# Minibinder design against a HAD hydrolase-like protein

An isoleucine in the target's first strand marks the centre of this site: its backbone pairs with a strand of the binder, and its side chain lies against that same strand. The target is a HAD hydrolase-like protein from Clostridiaceae, and the binder is a 65-residue minibinder. Nothing here comes from an assay: structures and effects on binding alike are model predictions.

Target sequence: MIKGVIFDLDGVLVSTDELHYEAWKRLAEELGIDNFTKEDNEKQRGVSRMESLEVVLQKGNKEYSQEEKVVLADRKNSYYVEMLQKLDSSALLNGAVETLKMLREKGYKTAVGSASKNAPLIIEKTGLSPLIDKISCGLDITKSKPDPEVL

Starting binder sequence: GIRMRIIIIRPKGSDDAIVIIAGFEGQSPESVRRALEAARRAVRKYPELEYEVLDLTPEELRKLQ

Folding the sequences together gives this model.
């Protein structure tokens, strides 16, 4: 018996790839880096936020302290969150809503697993809230004993 | 329906499972990687668990009940 269904958010239910690219590009431009491209952005996929920042900084000439790098990464995040305020259902990926509705009609509990602290905002702005029973911090079910409450 | 990459995690010999929807056909490989890492961590921590990777439609998933 399936006890619950967990959806990853980015790349499964929604695409925020363009907003991440635009936020990094905005940061790069503020730092005088005018040659940050989609190709550079591809190097940021699947890496940490600090590693993603290094992809931007390597295109420039200035060195930064670790403390300054934290500030810059936070600044990029603030741009991204600002852009998320305008997110809507056009960010939903094909099959997302249909699948959620079908599983809920069958009686399954549905959850979103995302490491992003922005997941609640994304779910709200895209209109997914009525289709989601729980938002969990990431897909890792090993943080507590395996039981139905993980969902 | 659209084809999904899913990971089923269950206790060995049990019909009970948790399903992770890791992606839809043509979607980002990063989502699949994250889901596989989560499944591997679960099985490593709880050796009584196993996981299986399938590509199914939502209709086919309903039939696994």
């Amino acid at each position: 018996m399936i006890k619950g269904v967990i959806f990853d958010l980015d790349g499964v239910l929604v695409s925020t790839d363009e907003l991440h690219y635009e936020a990094w590009k905005r940061l790069a431009e503020e730092l005088g880096i005018d040659n940050f491209t989609k190709e550079d952005n591809e190097k940021q996929r699947g890496v940490s936020r600090m590693e993603s920042l290094e992809v931007v900084l390597q295109k420039g000439n200035k060195e930064y302290s670790q403390e300054e790098k934290v500030v810059l990464a936070d600044r990029k995040n603030s741009y991204y969150v600002e852009m998320l305020q305008k997110l809507d259902s056009s960010a939903l990926l094909n099959g997302a809503v249909e699948t959620l509705k079908m599983l809920r009609e069958k009686g399954y509990k549905t959850a979103v697993g995302s490491a992003s602290k922005n997941a609640p905002l994304i779910i709200e702005k895209t209109g997914l809230s009525p289709l989601i029973d729980k938002i969990s911090c990431g897909l890792d079910i090993t943080k507590s004993k395996p039981d139905p409450e993980v969902l | 329906g659209i084809r999904m990459r899913i990971i089923i995690i269950r206790p060995k010999g049990s019909d009970d499972a948790i399903v992770i929807i890791a992606g839809f056909e043509g979607q980002s490989p990063e989502s699949v990687r994250r889901a596989l890492e989560a499944a591997r961590r679960a099985v490593r921590k709880y050796p009584e668990l196993e996981y299986e990777v399938l590509d199914l439609t939502p209709e086919e998933l309903r039939k696994l009940q």

At the start, binder residues 17 to 21 run alongside target residues 1 to 7, joined by backbone hydrogen bonds. The binder's first helix faces the target loops around Asp8 and Leu139 to Thr142, while its second helix meets the target helix bearing Met102. Each design is made from, and compared with, the working design, meaning the best so far.

1. The mutations p.Gly23Ser and p.Gln65Asn are predicted to be harmless but bring no gain, so neither is kept. Binder position 23, in the second strand, only grazes target Val12 as either residue. At the binder's C-terminus, the shorter amide preserves the hydrogen bonds to target Tyr108 and the backbone of target Ile2, which may be why little changes.

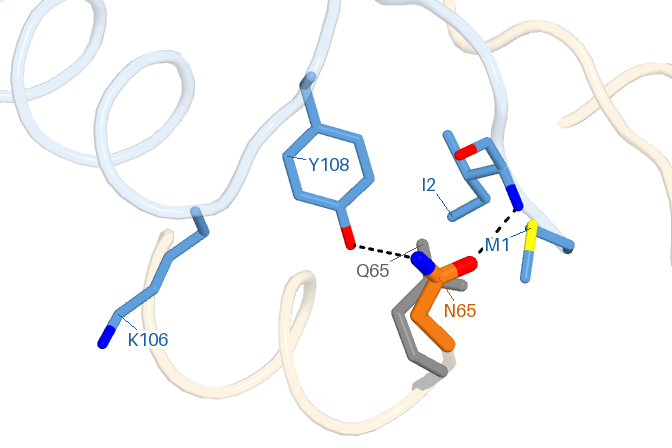
The p.Gln65Asn site, with the old side chain in gray, the new one in orange, and target Met1, Ile2, Lys106 and Tyr108 in blue. Only one of the repeated predictions is pictured each time, with dashes for its possible hydrogen bonds; some don't hold up in repeat predictions, and the text doesn't count them.

2. Together, p.Ala17Met and p.Lys45Arg give a predicted gain and enter the working design. In the loop before the second strand, binder Met17 keeps the backbone bonds to target Met1 and Lys3 and adds packing against target Ile2. In the first helix, binder Arg45 still rests on target Thr142 but lacks the lysine's hydrogen bond. The added hydrophobic contact is a plausible cause, though neither mutation is tested alone.

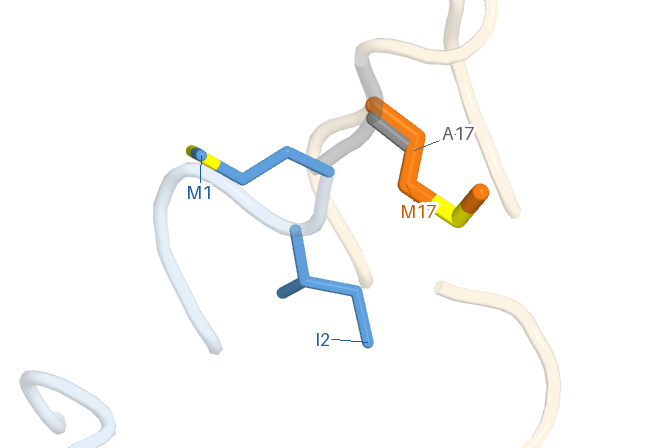
The p.Ala17Met site beside target Met1 and Ile2.

3. Combining p.Ile18Gln with p.Ala38Ile is predicted to be harmful, and both are dropped. Binder Gln18 places a polar amide on the second strand against hydrophobic target Ile6 and Leu151. In the first helix, binder Ile38 meets target Ile141, whereas alanine met Leu139, and binder Ile9 and Ile20 lose their packing on that loop. Either polarity or crowding could be responsible.

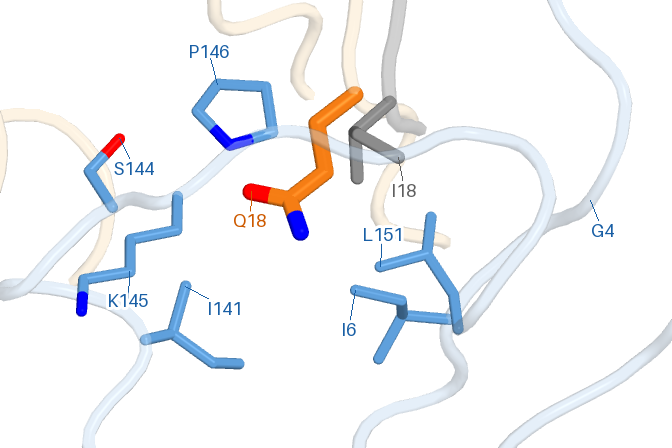
The p.Ile18Gln site among target Ile6, Ile141, Pro146 and Leu151.

4. A predicted gain follows from p.Tyr46His and p.Gln65Asn, and both carry forward. Just after the first helix, binder His46 lies against target Thr142 as the tyrosine did. Binder Asn65 gives up the hydrogen bond to target Tyr108, while elsewhere binder Val19 gains contact with target Val5 and binder Ser28 bonds to target Arg45. The contacts of the mutated residues do not explain the gain.

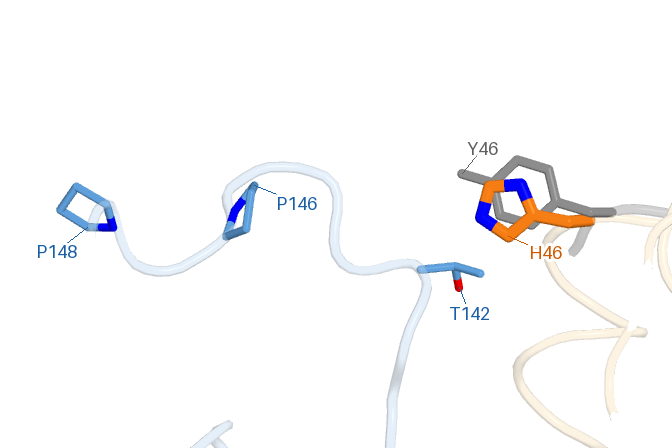
The p.Tyr46His site with target Thr142, Pro146 and Pro148.

5. The second-strand pair p.Val19Ala and p.Ile20Val brings a predicted loss and is not kept. Binder Ala19 retains the backbone pairing but cannot reach target Ile2 and Val5 as valine does. Binder Val20 loses an already faint contact with target Leu139. This suggests that the paired strand needs side-chain packing as well as hydrogen bonds.

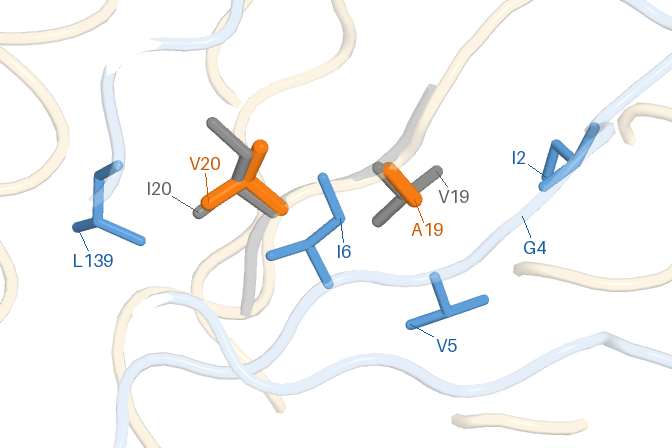
The p.Val19Ala and p.Ile20Val sites with target Ile2, Val5, Ile6 and Leu139.

6. With p.Asp16Tyr and p.Ser31Gln, the predicted loss is large, and the working design stands. The variant cannot be placed reliably on the target, so its contacts are unknown. Tyrosine removes the charge that pairs binder loop residue 16 with target Lys3. Glutamine may be too long for binder position 31, where the first helix skims the target loop from Asp8 to Val12.

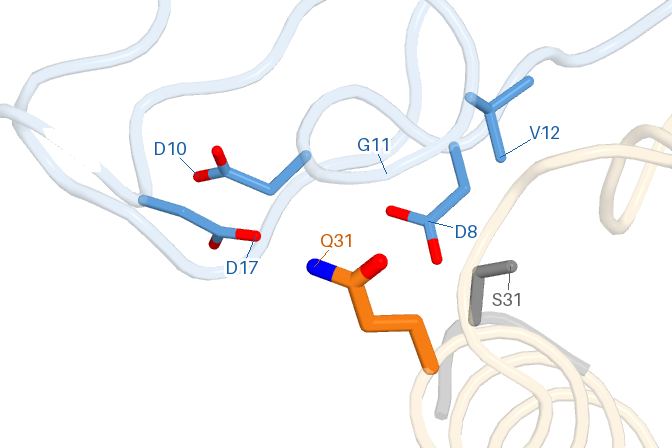
The p.Ser31Gln site, overlaid on the earlier design's pose, with target Asp8, Asp10, Gly11 and Val12.

7. The design carrying p.Ser28Gln and p.Ala38Tyr shows a predicted loss and is set aside. Binder Gln28, in the loop before the first helix, loses the serine's hydrogen bond to target Arg45. Binder Tyr38 touches target Ile141 as well as Leu139. The missing bond may outweigh that extra contact, or the ring may be too bulky here.

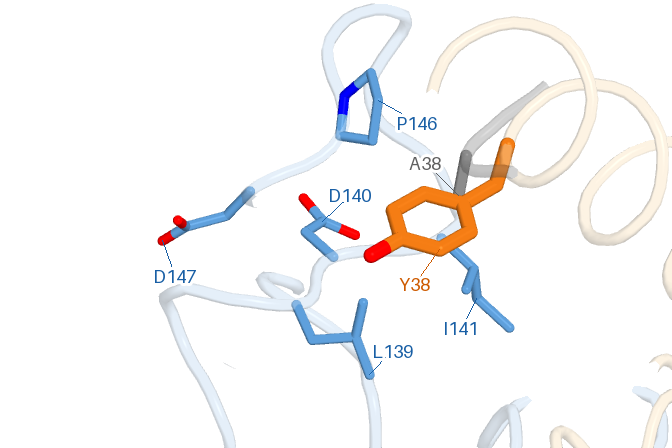
The p.Ala38Tyr site near target Leu139, Asp140 and Ile141.

8. Introducing p.Phe24Ile and p.Glu25Asn is predicted to be helpful, and both join the working design. At the end of the second strand, binder Ile24 keeps target Val12, Gly95 and Thr99 as partners and exchanges Ala96 for Phe7. Binder Asn25 only brushes target Gly95, replacing a glutamate that had no steady partner. The branched side chain may fit this largely hydrophobic patch better, and removing a charge may also help.

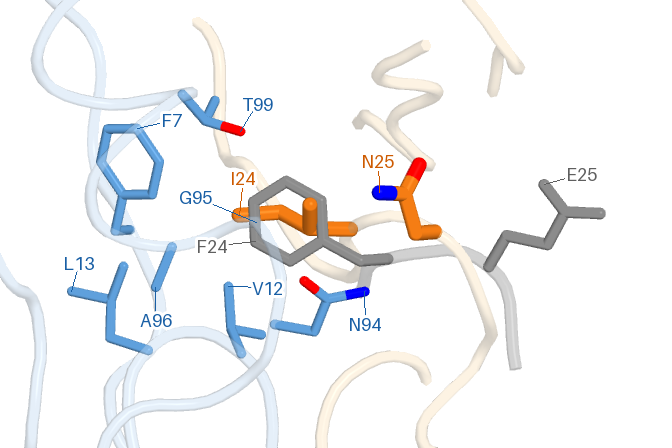
The p.Phe24Ile and p.Glu25Asn sites with target Phe7, Val12, Gly95 and Thr99.

9. The mutations p.Ile9Val and p.Pro58Leu yield a predicted gain and are retained. In the first strand, binder Val9 still contacts target Ile141. In the second helix, binder Leu58 spreads across target Glu98, Thr99 and Met102, where proline reached only Met102. Wider coverage of the target helix is a likely contributor, though the mutations are not separated. The gain comes despite a lost salt bridge between binder Arg41 and target Asp140.

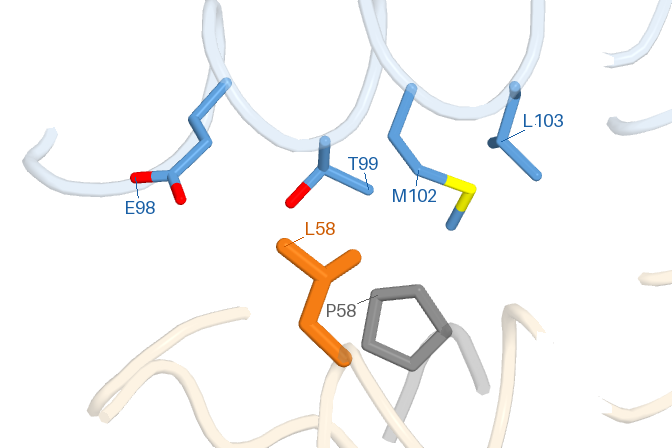
The p.Pro58Leu site with target Glu98, Thr99, Met102 and Leu103.

10. Pairing p.Asn25Tyr with p.Ser31Met is predicted to be very harmful, and neither is adopted. No dependable binding arrangement emerges. In the working design, binder Asn25 sits lightly by target Asn94 and Gly95, and binder Ser31 bonds to the backbone of target Asp10. Methionine lacks the hydroxyl for that bond and, like glutamine in design 6, may not fit. The tyrosine could also contribute.

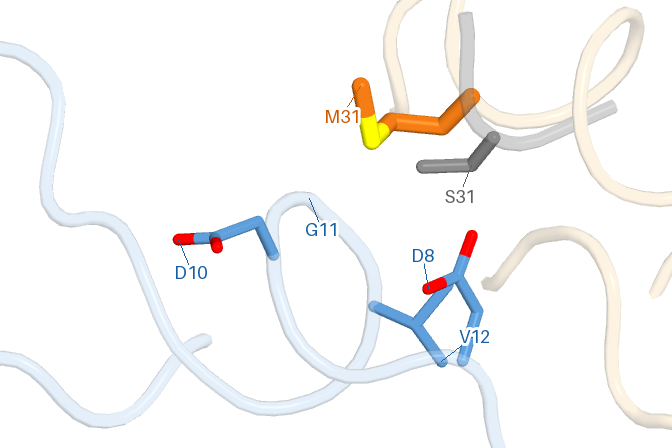
The p.Ser31Met site beside target Asp8, Asp10, Gly11 and Val12.

11. A large predicted loss accompanies p.Met4Lys and p.Arg45Val, so both are discarded. Binder Val45 touches target Thr142 but cannot form the salt bridge that the arginine now makes with target Asp140. Binder position 4, in the first strand, hardly meets target Thr99 either way. A charge there might instead disturb the binder's own fold, which the interface contacts cannot show.

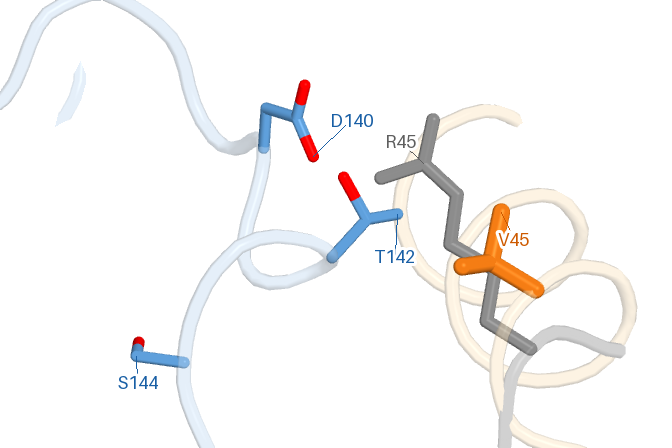
The p.Arg45Val site with target Asp140, Thr142 and Ser144.

12. For p.Asp16Trp with p.Val19Met, the result is a predicted loss, leaving the working design unchanged. Binder Trp16 lies against target Lys3 and Pro148 but forfeits the salt bridge. Binder Met19 preserves the valine's contacts, while binder Ile24 loses its packing on target Phe7 and Thr99. The missing charge pair and looser strand packing are both possible causes.

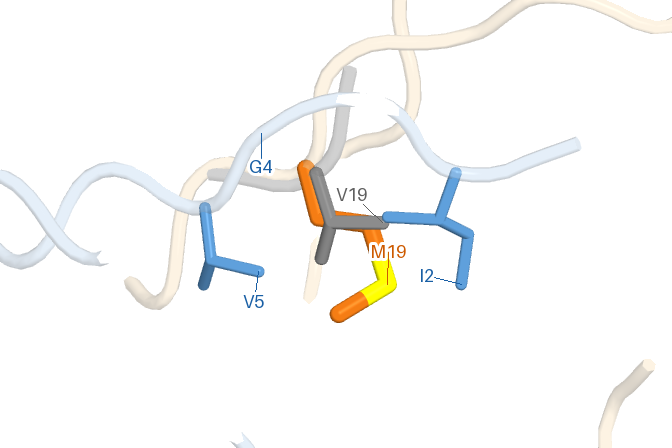
The p.Val19Met site with target Ile2, Gly4 and Val5.

13. The combination of p.Val9Tyr and p.Val19Asn is predicted to be strongly harmful and is not carried forward. Its placement on the target is too uncertain to read contacts from. Tyrosine may overfill the space beside target Ile141. Asparagine, which is polar and a poor strand former, seems ill suited to hydrophobic target Ile2 and Val5.

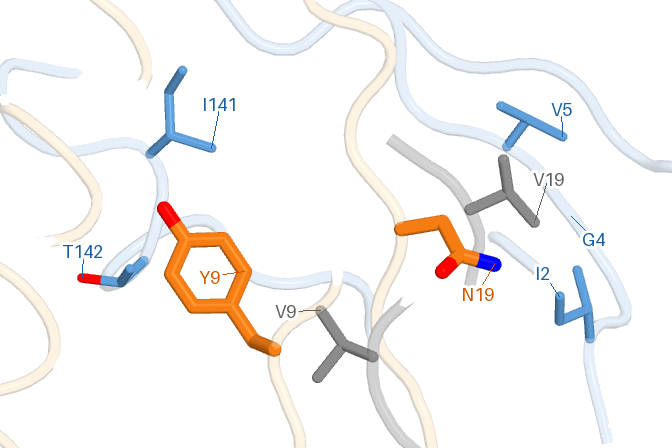
The p.Val19Asn and p.Val9Tyr sites with target Ile2, Val5, Ile141 and Thr142.

14. The mutations p.Val19Tyr and p.Asn65Trp produce a large predicted loss and are dropped. The binder shifts: its Tyr19 leaves the strand pairing for target Ile141 and Pro146 to Pro148, and its Trp65 trades a backbone bond with target Ile2 for packing on Leu103, Lys106 and Tyr108. The salt bridge from binder Asp16 to target Lys3 also disappears. One or both rings apparently cannot be accommodated in the original alignment.

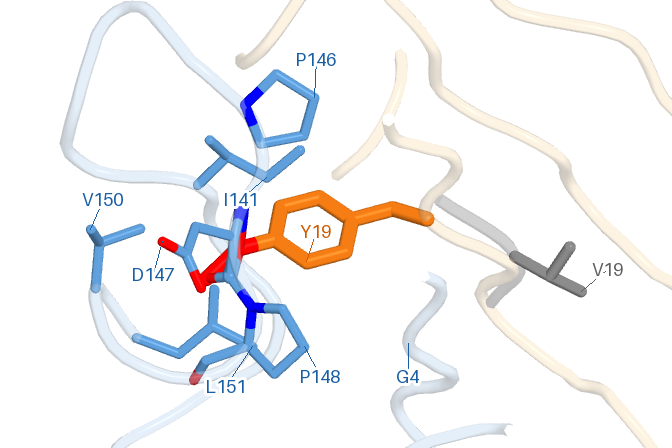
The p.Val19Tyr site among target Ile141, Pro146, Asp147 and Pro148.

15. Making p.Ser31Ala and p.Leu64Met is predicted to be harmless, without displacing the working design. Binder Ala31 exchanges the hydrogen bond to target Asp10 for packing on Gly11, suggesting that small size matters more here than the hydroxyl. Near the C-terminus, binder Met64 gains contact with target Ile2, but binder Ile20 and Ile24 lose some packing. These effects may cancel.

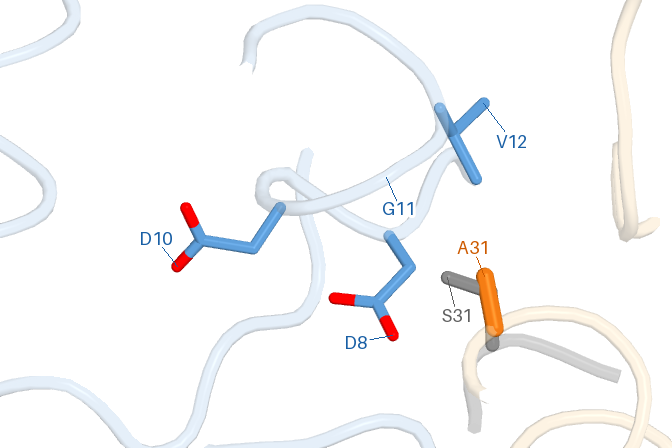
The p.Ser31Ala site near target Asp8, Asp10, Gly11 and Val12.

16. Together, p.Asp16Ile and p.Val19Met are predicted to be harmful, and neither is kept. Binder Ile16 touches target Lys3 without pairing with its charge, and binder Met19 again keeps the valine's partners. The parallel with design 12 points to the lost salt bridge, but both designs contain Met19, so a cost from methionine remains possible.

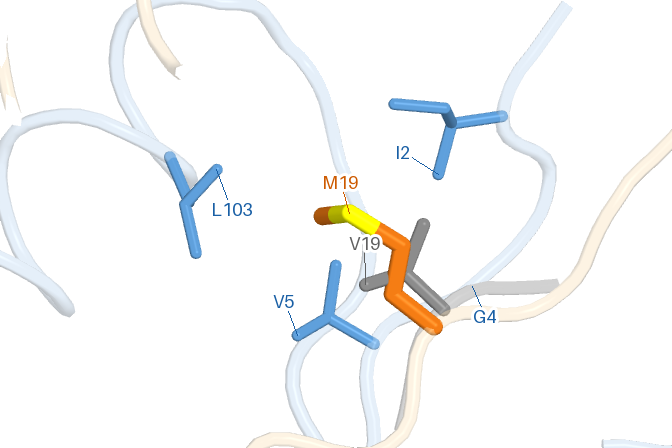
The p.Val19Met site beside target Ile2, Gly4, Val5 and Leu103.

17. With p.Ile2Thr and p.Ser28Thr, predicted binding is about unchanged, and the working design stays. Near the N-terminus, binder Thr2 replaces packing on target Gly95 and Glu98 with a hydrogen bond to Glu98, perhaps an even trade. Binder Thr28, like the serine, remains at the fringe of the interface near target Gly11.

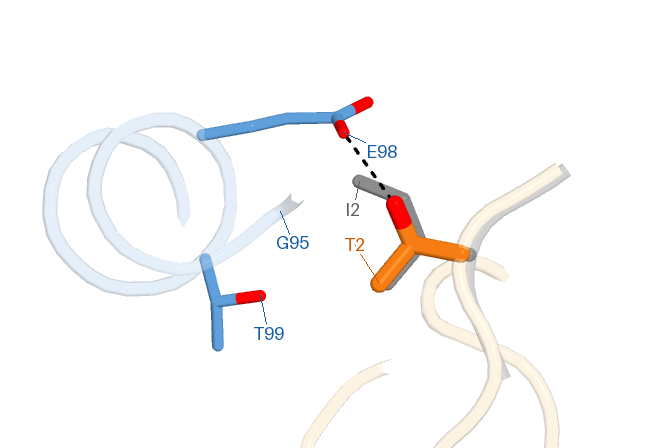
The p.Ile2Thr site with target Gly95, Glu98 and Thr99.

The best overall is design 9, which shows a large predicted gain over the start and a confidently modelled interface. It carries p.Ile9Val, p.Ala17Met, p.Phe24Ile, p.Glu25Asn, p.Lys45Arg, p.Tyr46His, p.Pro58Leu and p.Gln65Asn.

Final binder sequence: GIRMRIIIVRPKGSDDMIVIIAGINGQSPESVRRALEAARRAVRRHPELEYEVLDLTLEELRKLN

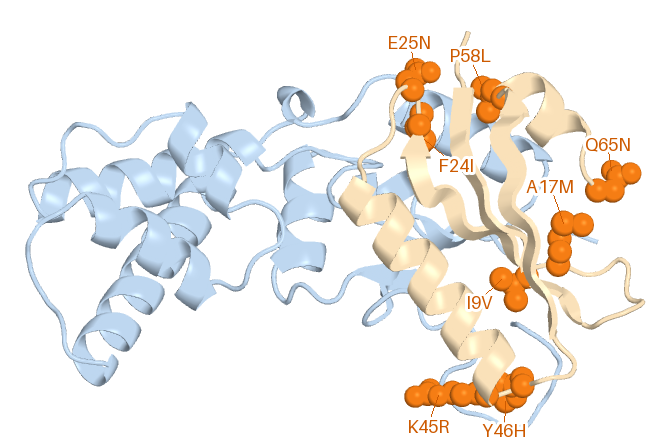
The final complex, with the target in pale blue, the binder in pale orange, and side chains that differ from the start as orange spheres.

The predictions favor a binder that pairs its backbone with the target's first strand and covers it with hydrophobic side chains, here Met17, Ile18, Val19 and Ile21. Aliphatic residues extend this core: binder Ile24 against target Phe7 and Val12, binder Leu58 against target Thr99 and Met102, and binder Val9, Ile20 and Ala38 around target Leu139 and Ile141.

Around the core, the favored design matches charges. Binder Asp16 pairs with target Lys3, binder Glu30 with target Arg45, binder Arg34 with target Asp8, and binder Arg45 with target Asp140. Binder position 31 appears to need a small residue such as serine or alanine.

Because the mutations come in pairs, each single-position preference is an inference. On that basis, the predictions favor avoiding polar residues at binder positions 18 and 19, shortened side chains at 19 and 20, bulky ones at 9, 19, 31 and 38, and removal of the charges at 16 and 45.